Designing a minibinder against a Bacteroidota tautomerase

The target is a tautomerase from Bacteroidota: MPLVRIDVIEGRSDKELTLLADTIQEVLIETFAAPELDRYQVIHEHRKGLIKALDTGLGYKRTDQLVLLQITHQGRNRQQKEKMYAAMSQKLEKIGISPTDLIISLIENNKEDWSFGLGRAQFLTGEL

The starting minibinder is: GPSEEAEEKFFYYREKARALISAARLAQIEAAKARVRGMGGELSEAEQRRRIARRTQEIVARSSAILDAVLDDLRERYMQ

All structures and binding changes here come from a model's predictions of each variant's interface, not from measurements.

What does R18N/S64N, with one mutation in each binder helix, do to the starting design? Predicted affinity falls sharply. Binder Arg18 forms a salt bridge with target Asp22, and binder Ser64 rests against target Glu30. With asparagine at both positions, the model cannot place the binder reliably. Losing the charge pair may contribute, but the two mutations cannot be separated.

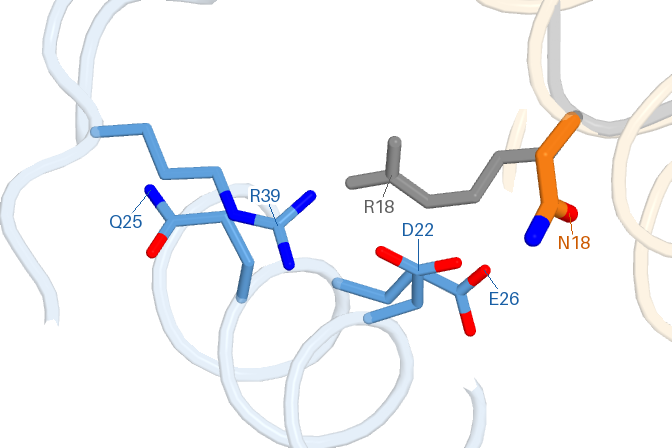
R18N is overlaid on the earlier pose, with the old side chain gray, the new one orange, and target Asp22, Gln25, Glu26 and Arg39 blue. The close-ups each come from a single predicted structure, whose polar contacts are dashed; the text counts only contacts that most of the models share.

How does T56R, in the second helix, fare? It scores above the start and becomes the running best. Binder Thr56 has no lasting contact, whereas arginine reaches target Ala33 and hydrogen-bonds to the backbone of target Ile29 and Ala34. Its length and hydrogen-bond donors probably suit the exposed backbone where a target helix gives way to a loop.

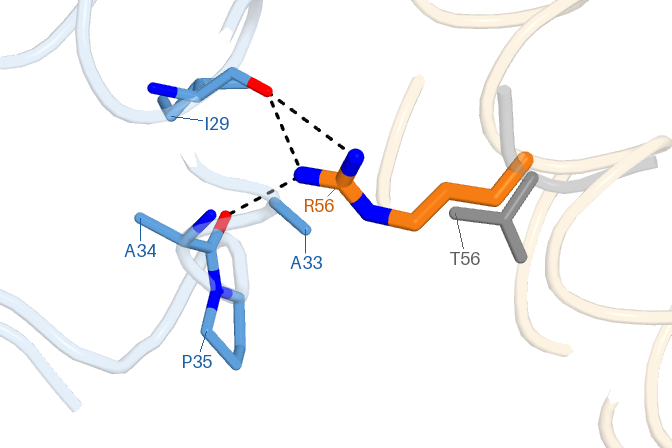
T56R is shown beside target Ile29, Ala33, Ala34 and Pro35.

What happens with R18I/R25N/R56I? The variant is a far poorer predicted binder. In the running best, binder Arg18 pairs with target Asp22 and Glu26, binder Arg25 pairs with target Glu26 and Glu36, and binder Arg56 holds the target backbone. No dependable arrangement remains without them, suggesting that this acidic surface favors long side chains that donate hydrogen bonds.

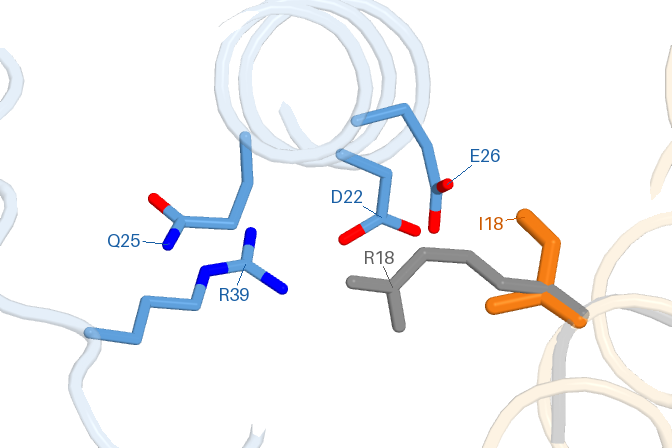
R18I is laid onto the earlier pose near target Asp22, Glu26 and Arg39.

How does F11A/S64N compare? It scores far below the running best, and its placement is uncertain. Binder Phe11, in the first helix, lies against target Lys15, Glu16 and Leu19, a patch alanine is probably too small to cover. Binder Ser64, by now hydrogen-bonded to target Glu30, also changes, so either mutation could be responsible.

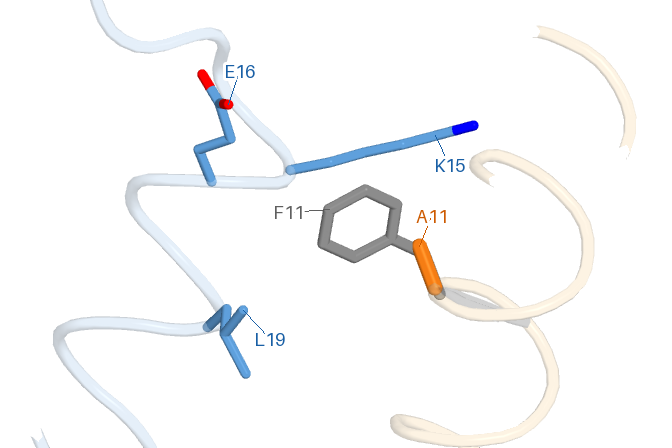
F11A is superimposed on the earlier pose beside target Lys15, Glu16 and Leu19.

What comes of K9R/R18Y, both in the first helix? Predicted affinity rises, and both mutations carry forward. Binder position 9 has no stable target partner either way. Binder Tyr18 gives up arginine's salt bridges but sits against target Asp22 and Glu26, hydrogen-bonding to the latter. It also removes a positive charge near target Arg39, which makes it the likelier contributor. Meanwhile, target Glu36 trades its bonds with binder Ser22 and Arg25 for a salt bridge with binder Arg56 and contact with binder Ile29.

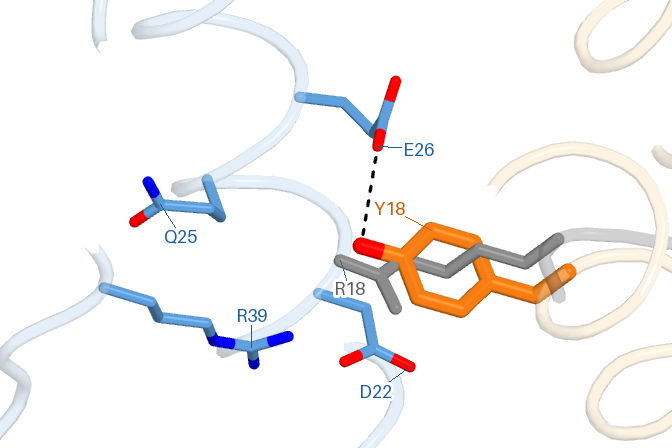
R18Y appears with target Asp22, Gln25, Glu26 and Arg39.

What is the effect of R75E, near the end of the second helix? It is predicted to impair binding severely. Binder Arg75 lies against target Lys94, so reversing its charge might seem helpful, yet the model finds no convincing complex. Arginine also hydrogen-bonds to that lysine's backbone, and glutamate's inability to donate such a bond may outweigh any attraction.

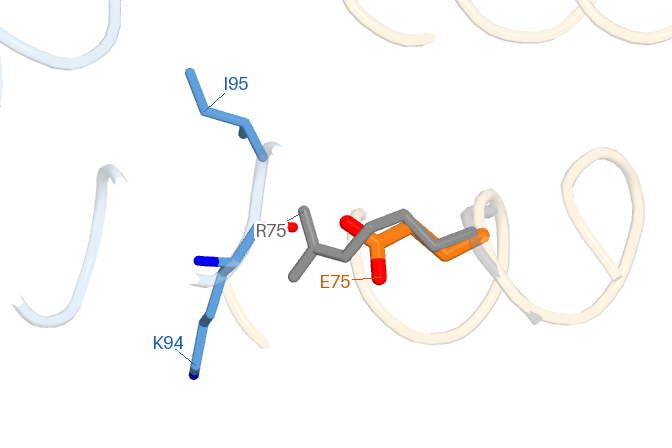
R75E is overlaid on the earlier pose beside target Lys94 and Ile95.

Where does Y18N/R25N/R56S land? It scores far below the running best, with no reliable placement. The mutations shorten three binder side chains: Tyr18 and Arg25, which both bond to target Glu26, and Arg56, which holds the target backbone and Glu36. The replacements are polar but probably lack the reach.

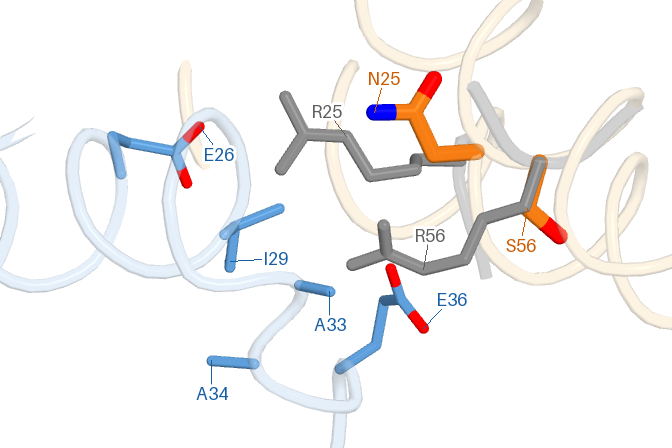
R56S and R25N are laid onto the earlier pose near target Glu26, Ile29, Ala33, Ala34 and Glu36.

How does the first helix respond to E15Q/R25K? Predicted affinity falls steeply, and the binder's position becomes uncertain. Binder Glu15 only grazes target Lys15 and Thr18, while binder Arg25 pairs with target Glu26 and leans on target Ile29 and Glu36. Lysine keeps the charge but lacks arginine's broad, flat tip. That may matter, although E15Q could share the blame.

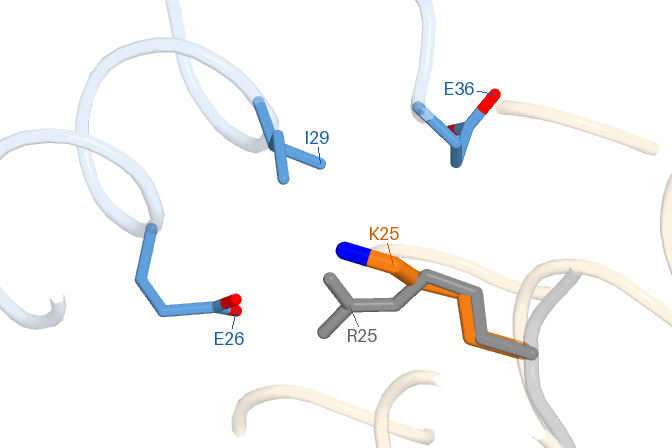
R25K is superimposed on the earlier pose with target Glu26, Ile29 and Glu36.

What about F11M/R14K/R56K? This is a much poorer predicted binder. Binder Lys14 preserves arginine's contacts with target Leu19 and Asp22. Binder Met11, however, touches target Lys15 and Thr18 while leaving Glu16 and Leu19, and binder Lys56 keeps none of arginine's contacts. Binder Tyr18 also loses target Glu26. New salt bridges, from binder Glu8 to target Lys15 and binder Arg25 to target Glu36, apparently do not compensate.

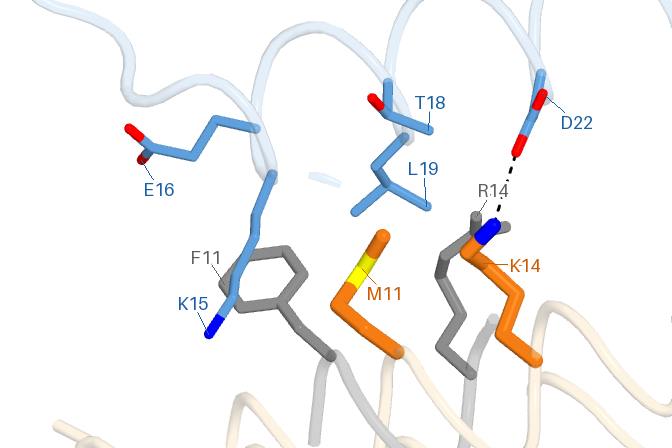
F11M and R14K are shown with target Lys15, Glu16, Thr18, Leu19 and Asp22.

What does R14I do on its own? Predicted affinity is about unchanged, and the running best keeps Arg14. Isoleucine maintains the contact with target Leu19 but loses the salt bridge to target Asp22. Binder Tyr18 shifts its hydrogen bond from target Glu26 to Thr23, and binder Leu71 meets target Ile95. The bridge seems dispensable, or else these adjustments offset its loss.

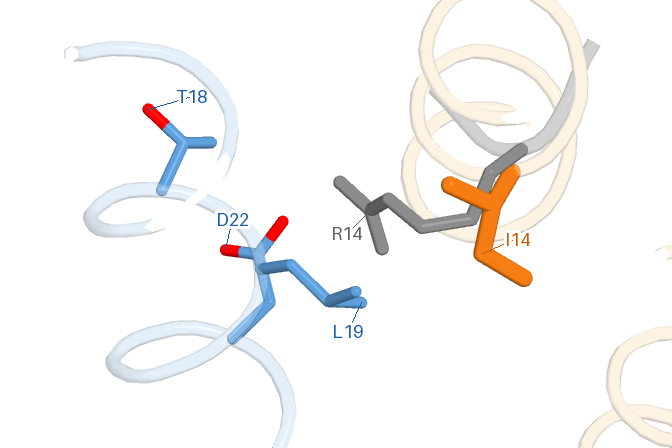
R14I appears beside target Thr18, Leu19 and Asp22.

How does Y18S/D72W turn out? It is predicted to impair binding greatly, and no trustworthy arrangement emerges. Serine removes the binder ring that covers target Asp22 and Glu26, while tryptophan adds bulk where binder Asp72 only brushes target Lys94. The missing ring is a plausible cause, though it is not tested alone.

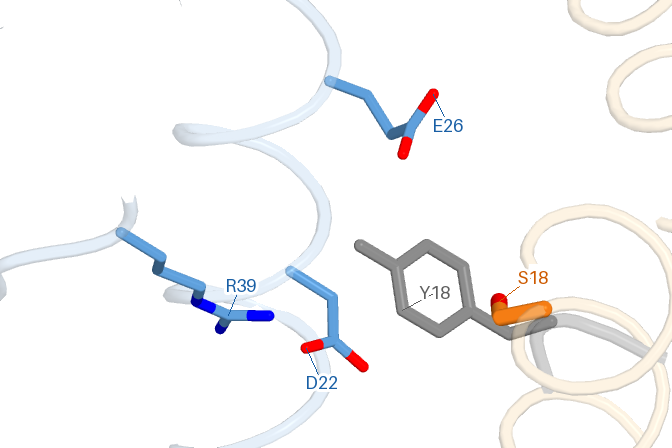
Y18S is overlaid on the earlier pose near target Asp22, Glu26 and Arg39.

What follows from R14Y/A46K/L67R? The variant is a better predicted binder, and all three mutations join the running best. Binder Tyr14 keeps the contact with target Leu19 and lies against target Asp22, replacing the salt bridge with a hydrogen bond. In the second helix, binder Arg67 retains leucine's contact with target Glu26 and adds packing and a hydrogen bond with target Thr23. Binder position 46 has no steady contact before or after. The gain probably comes from position 14, 67 or both, where each new side chain combines packing with a polar tip.

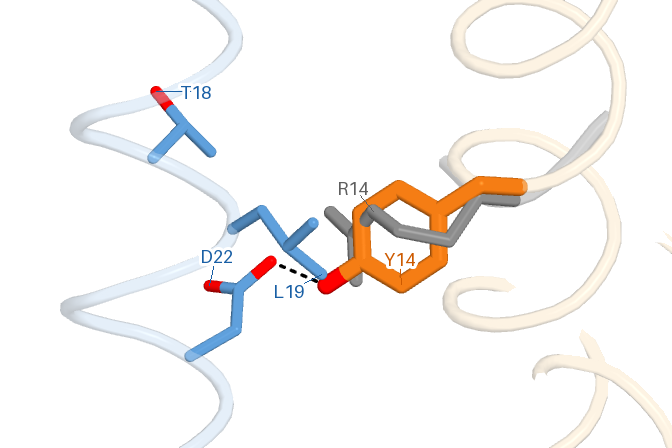
R14Y is shown with target Thr18, Leu19 and Asp22.

How does G38S, in the first helix, score? It comes out about level and is not kept. Neither glycine nor serine engages the target consistently, so the added hydroxyl appears to offer the interface nothing.

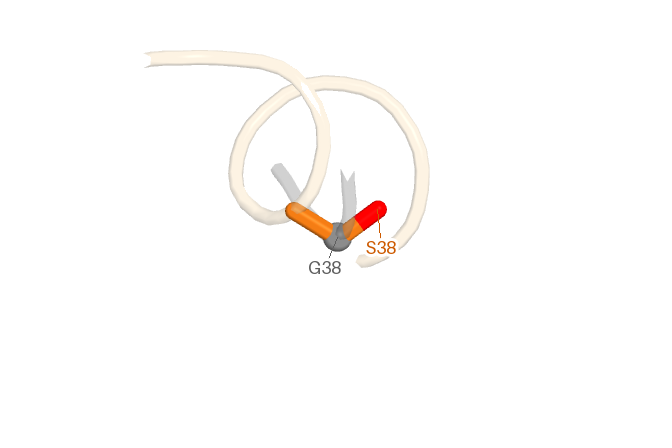
G38S is shown with no target residue close enough to draw.

What does E42I do in the binder's connecting loop? Predicted affinity holds roughly steady, and the running best stays as it is. Neither the charged nor the hydrophobic side chain has a regular target partner, which probably explains the indifference.

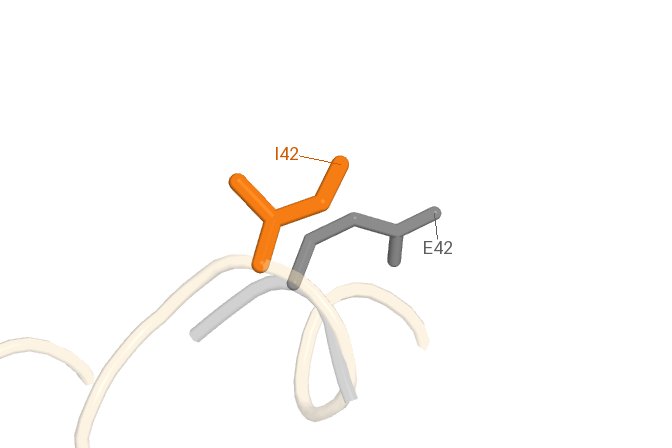
E42I is pictured without any target residue nearby.

What is the result of S22T/S63F, with one mutation per helix? It scores above the running best and replaces it. Binder Ser22 has no stable contact at this stage, and threonine only skims target Glu26 and Glu36. Neither residue at binder position 63 holds the target. Target Glu36 switches its salt bridge from binder Arg56 to Arg25 and its packing from binder Ile29 to Leu26, which leaves target Leu37. The helices may settle differently, but the contacts do not clearly explain the gain.

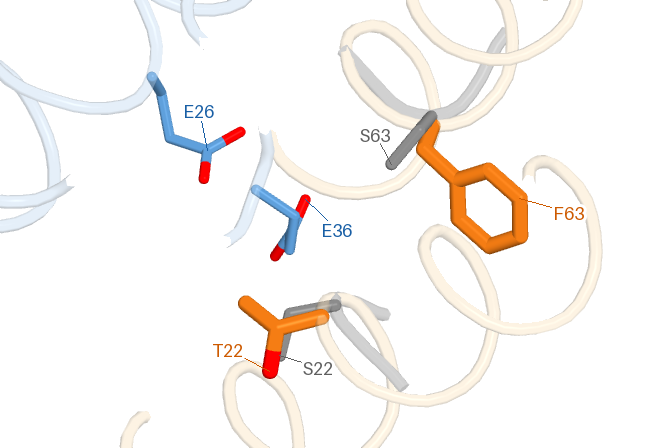
S22T and S63F appear with target Glu26 and Glu36.

How does F11V fare? Predicted affinity falls a long way. Binder Phe11 spans target Lys15, Glu16 and Leu19, but valine reaches only Lys15, and binder Glu15 loses a salt bridge to that lysine. Together with the alanine and methionine variants, this single mutation suggests that the patch needs the ring's breadth as well as its hydrophobicity.

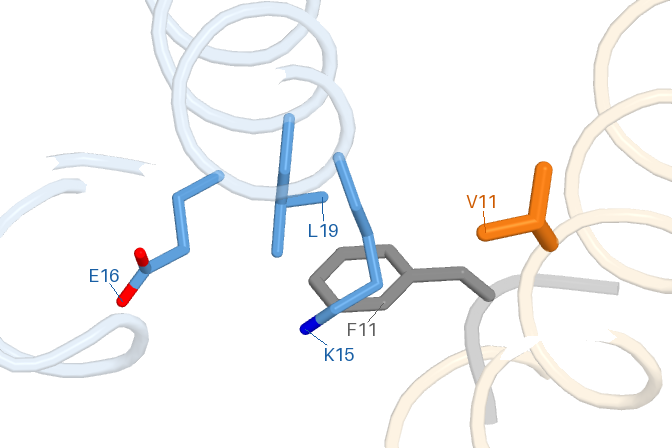
F11V is shown beside target Lys15, Glu16 and Leu19.

What happens with Y14F/D72N? It scores below the running best and is dropped. Binder Phe14 still meets target Leu19 but loses tyrosine's packing and hydrogen bond with target Asp22. Binder Asn72, like aspartate, hardly reaches target Lys94. Elsewhere, binder Arg67 loses its packing against target Thr23, and binder Leu71 gains target Ile95. The missing hydroxyl may matter, but isoleucine at position 14 earlier gives up Asp22 without penalty, so the lost charge at position 72 could also contribute.

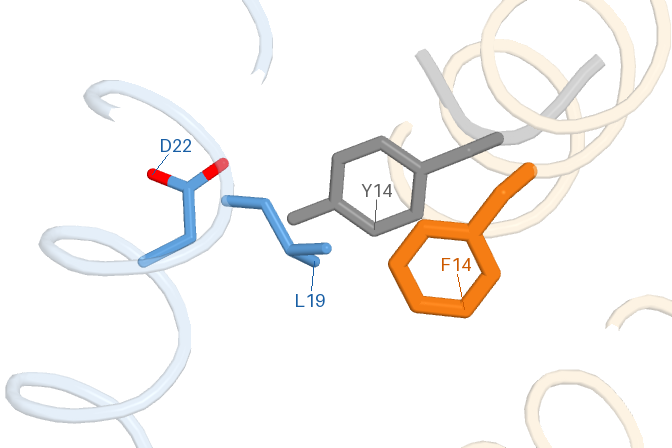
Y14F appears beside target Leu19 and Asp22.

The best design overall carries K9R/R14Y/R18Y/S22T/A46K/T56R/S63F/L67R and is a far better predicted binder than the start, with a confidently modelled interface: GPSEEAEERFFYYYEKAYALITAARLAQIEAAKARVRGMGGELSEKEQRRRIARRRQEIVARFSAIRDAVLDDLRERYMQ

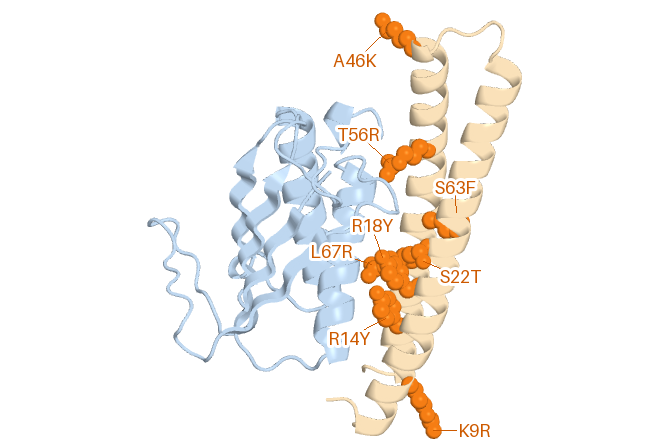
The whole final complex shows the target in pale blue and the binder in pale orange, with side chains that differ from the start as orange spheres.

The predictions favor a first helix with a broad aromatic ring at binder position 11, covering target Lys15, Glu16 and Leu19. Tyrosines at binder positions 14 and 18 suit the neighboring surface, packing against it and hydrogen-bonding to target Asp22 and Glu26 respectively, although each arrives with other mutations. Arginine at binder position 25 pairs with target Glu26 and Glu36.

On the second helix, the predictions favor long hydrogen-bond donors. Single mutations support binder Arg56, on the backbone of target Ile29 and Ala34, and binder Arg75, on the backbone of target Lys94. Binder Arg67, at target Thr23, has less direct support. The changes to avoid are removing the ring at binder position 11, reversing the charge at 75 and, judging from combined mutations, shortening the side chains at 18, 25 or 56 or substituting lysine at the latter two.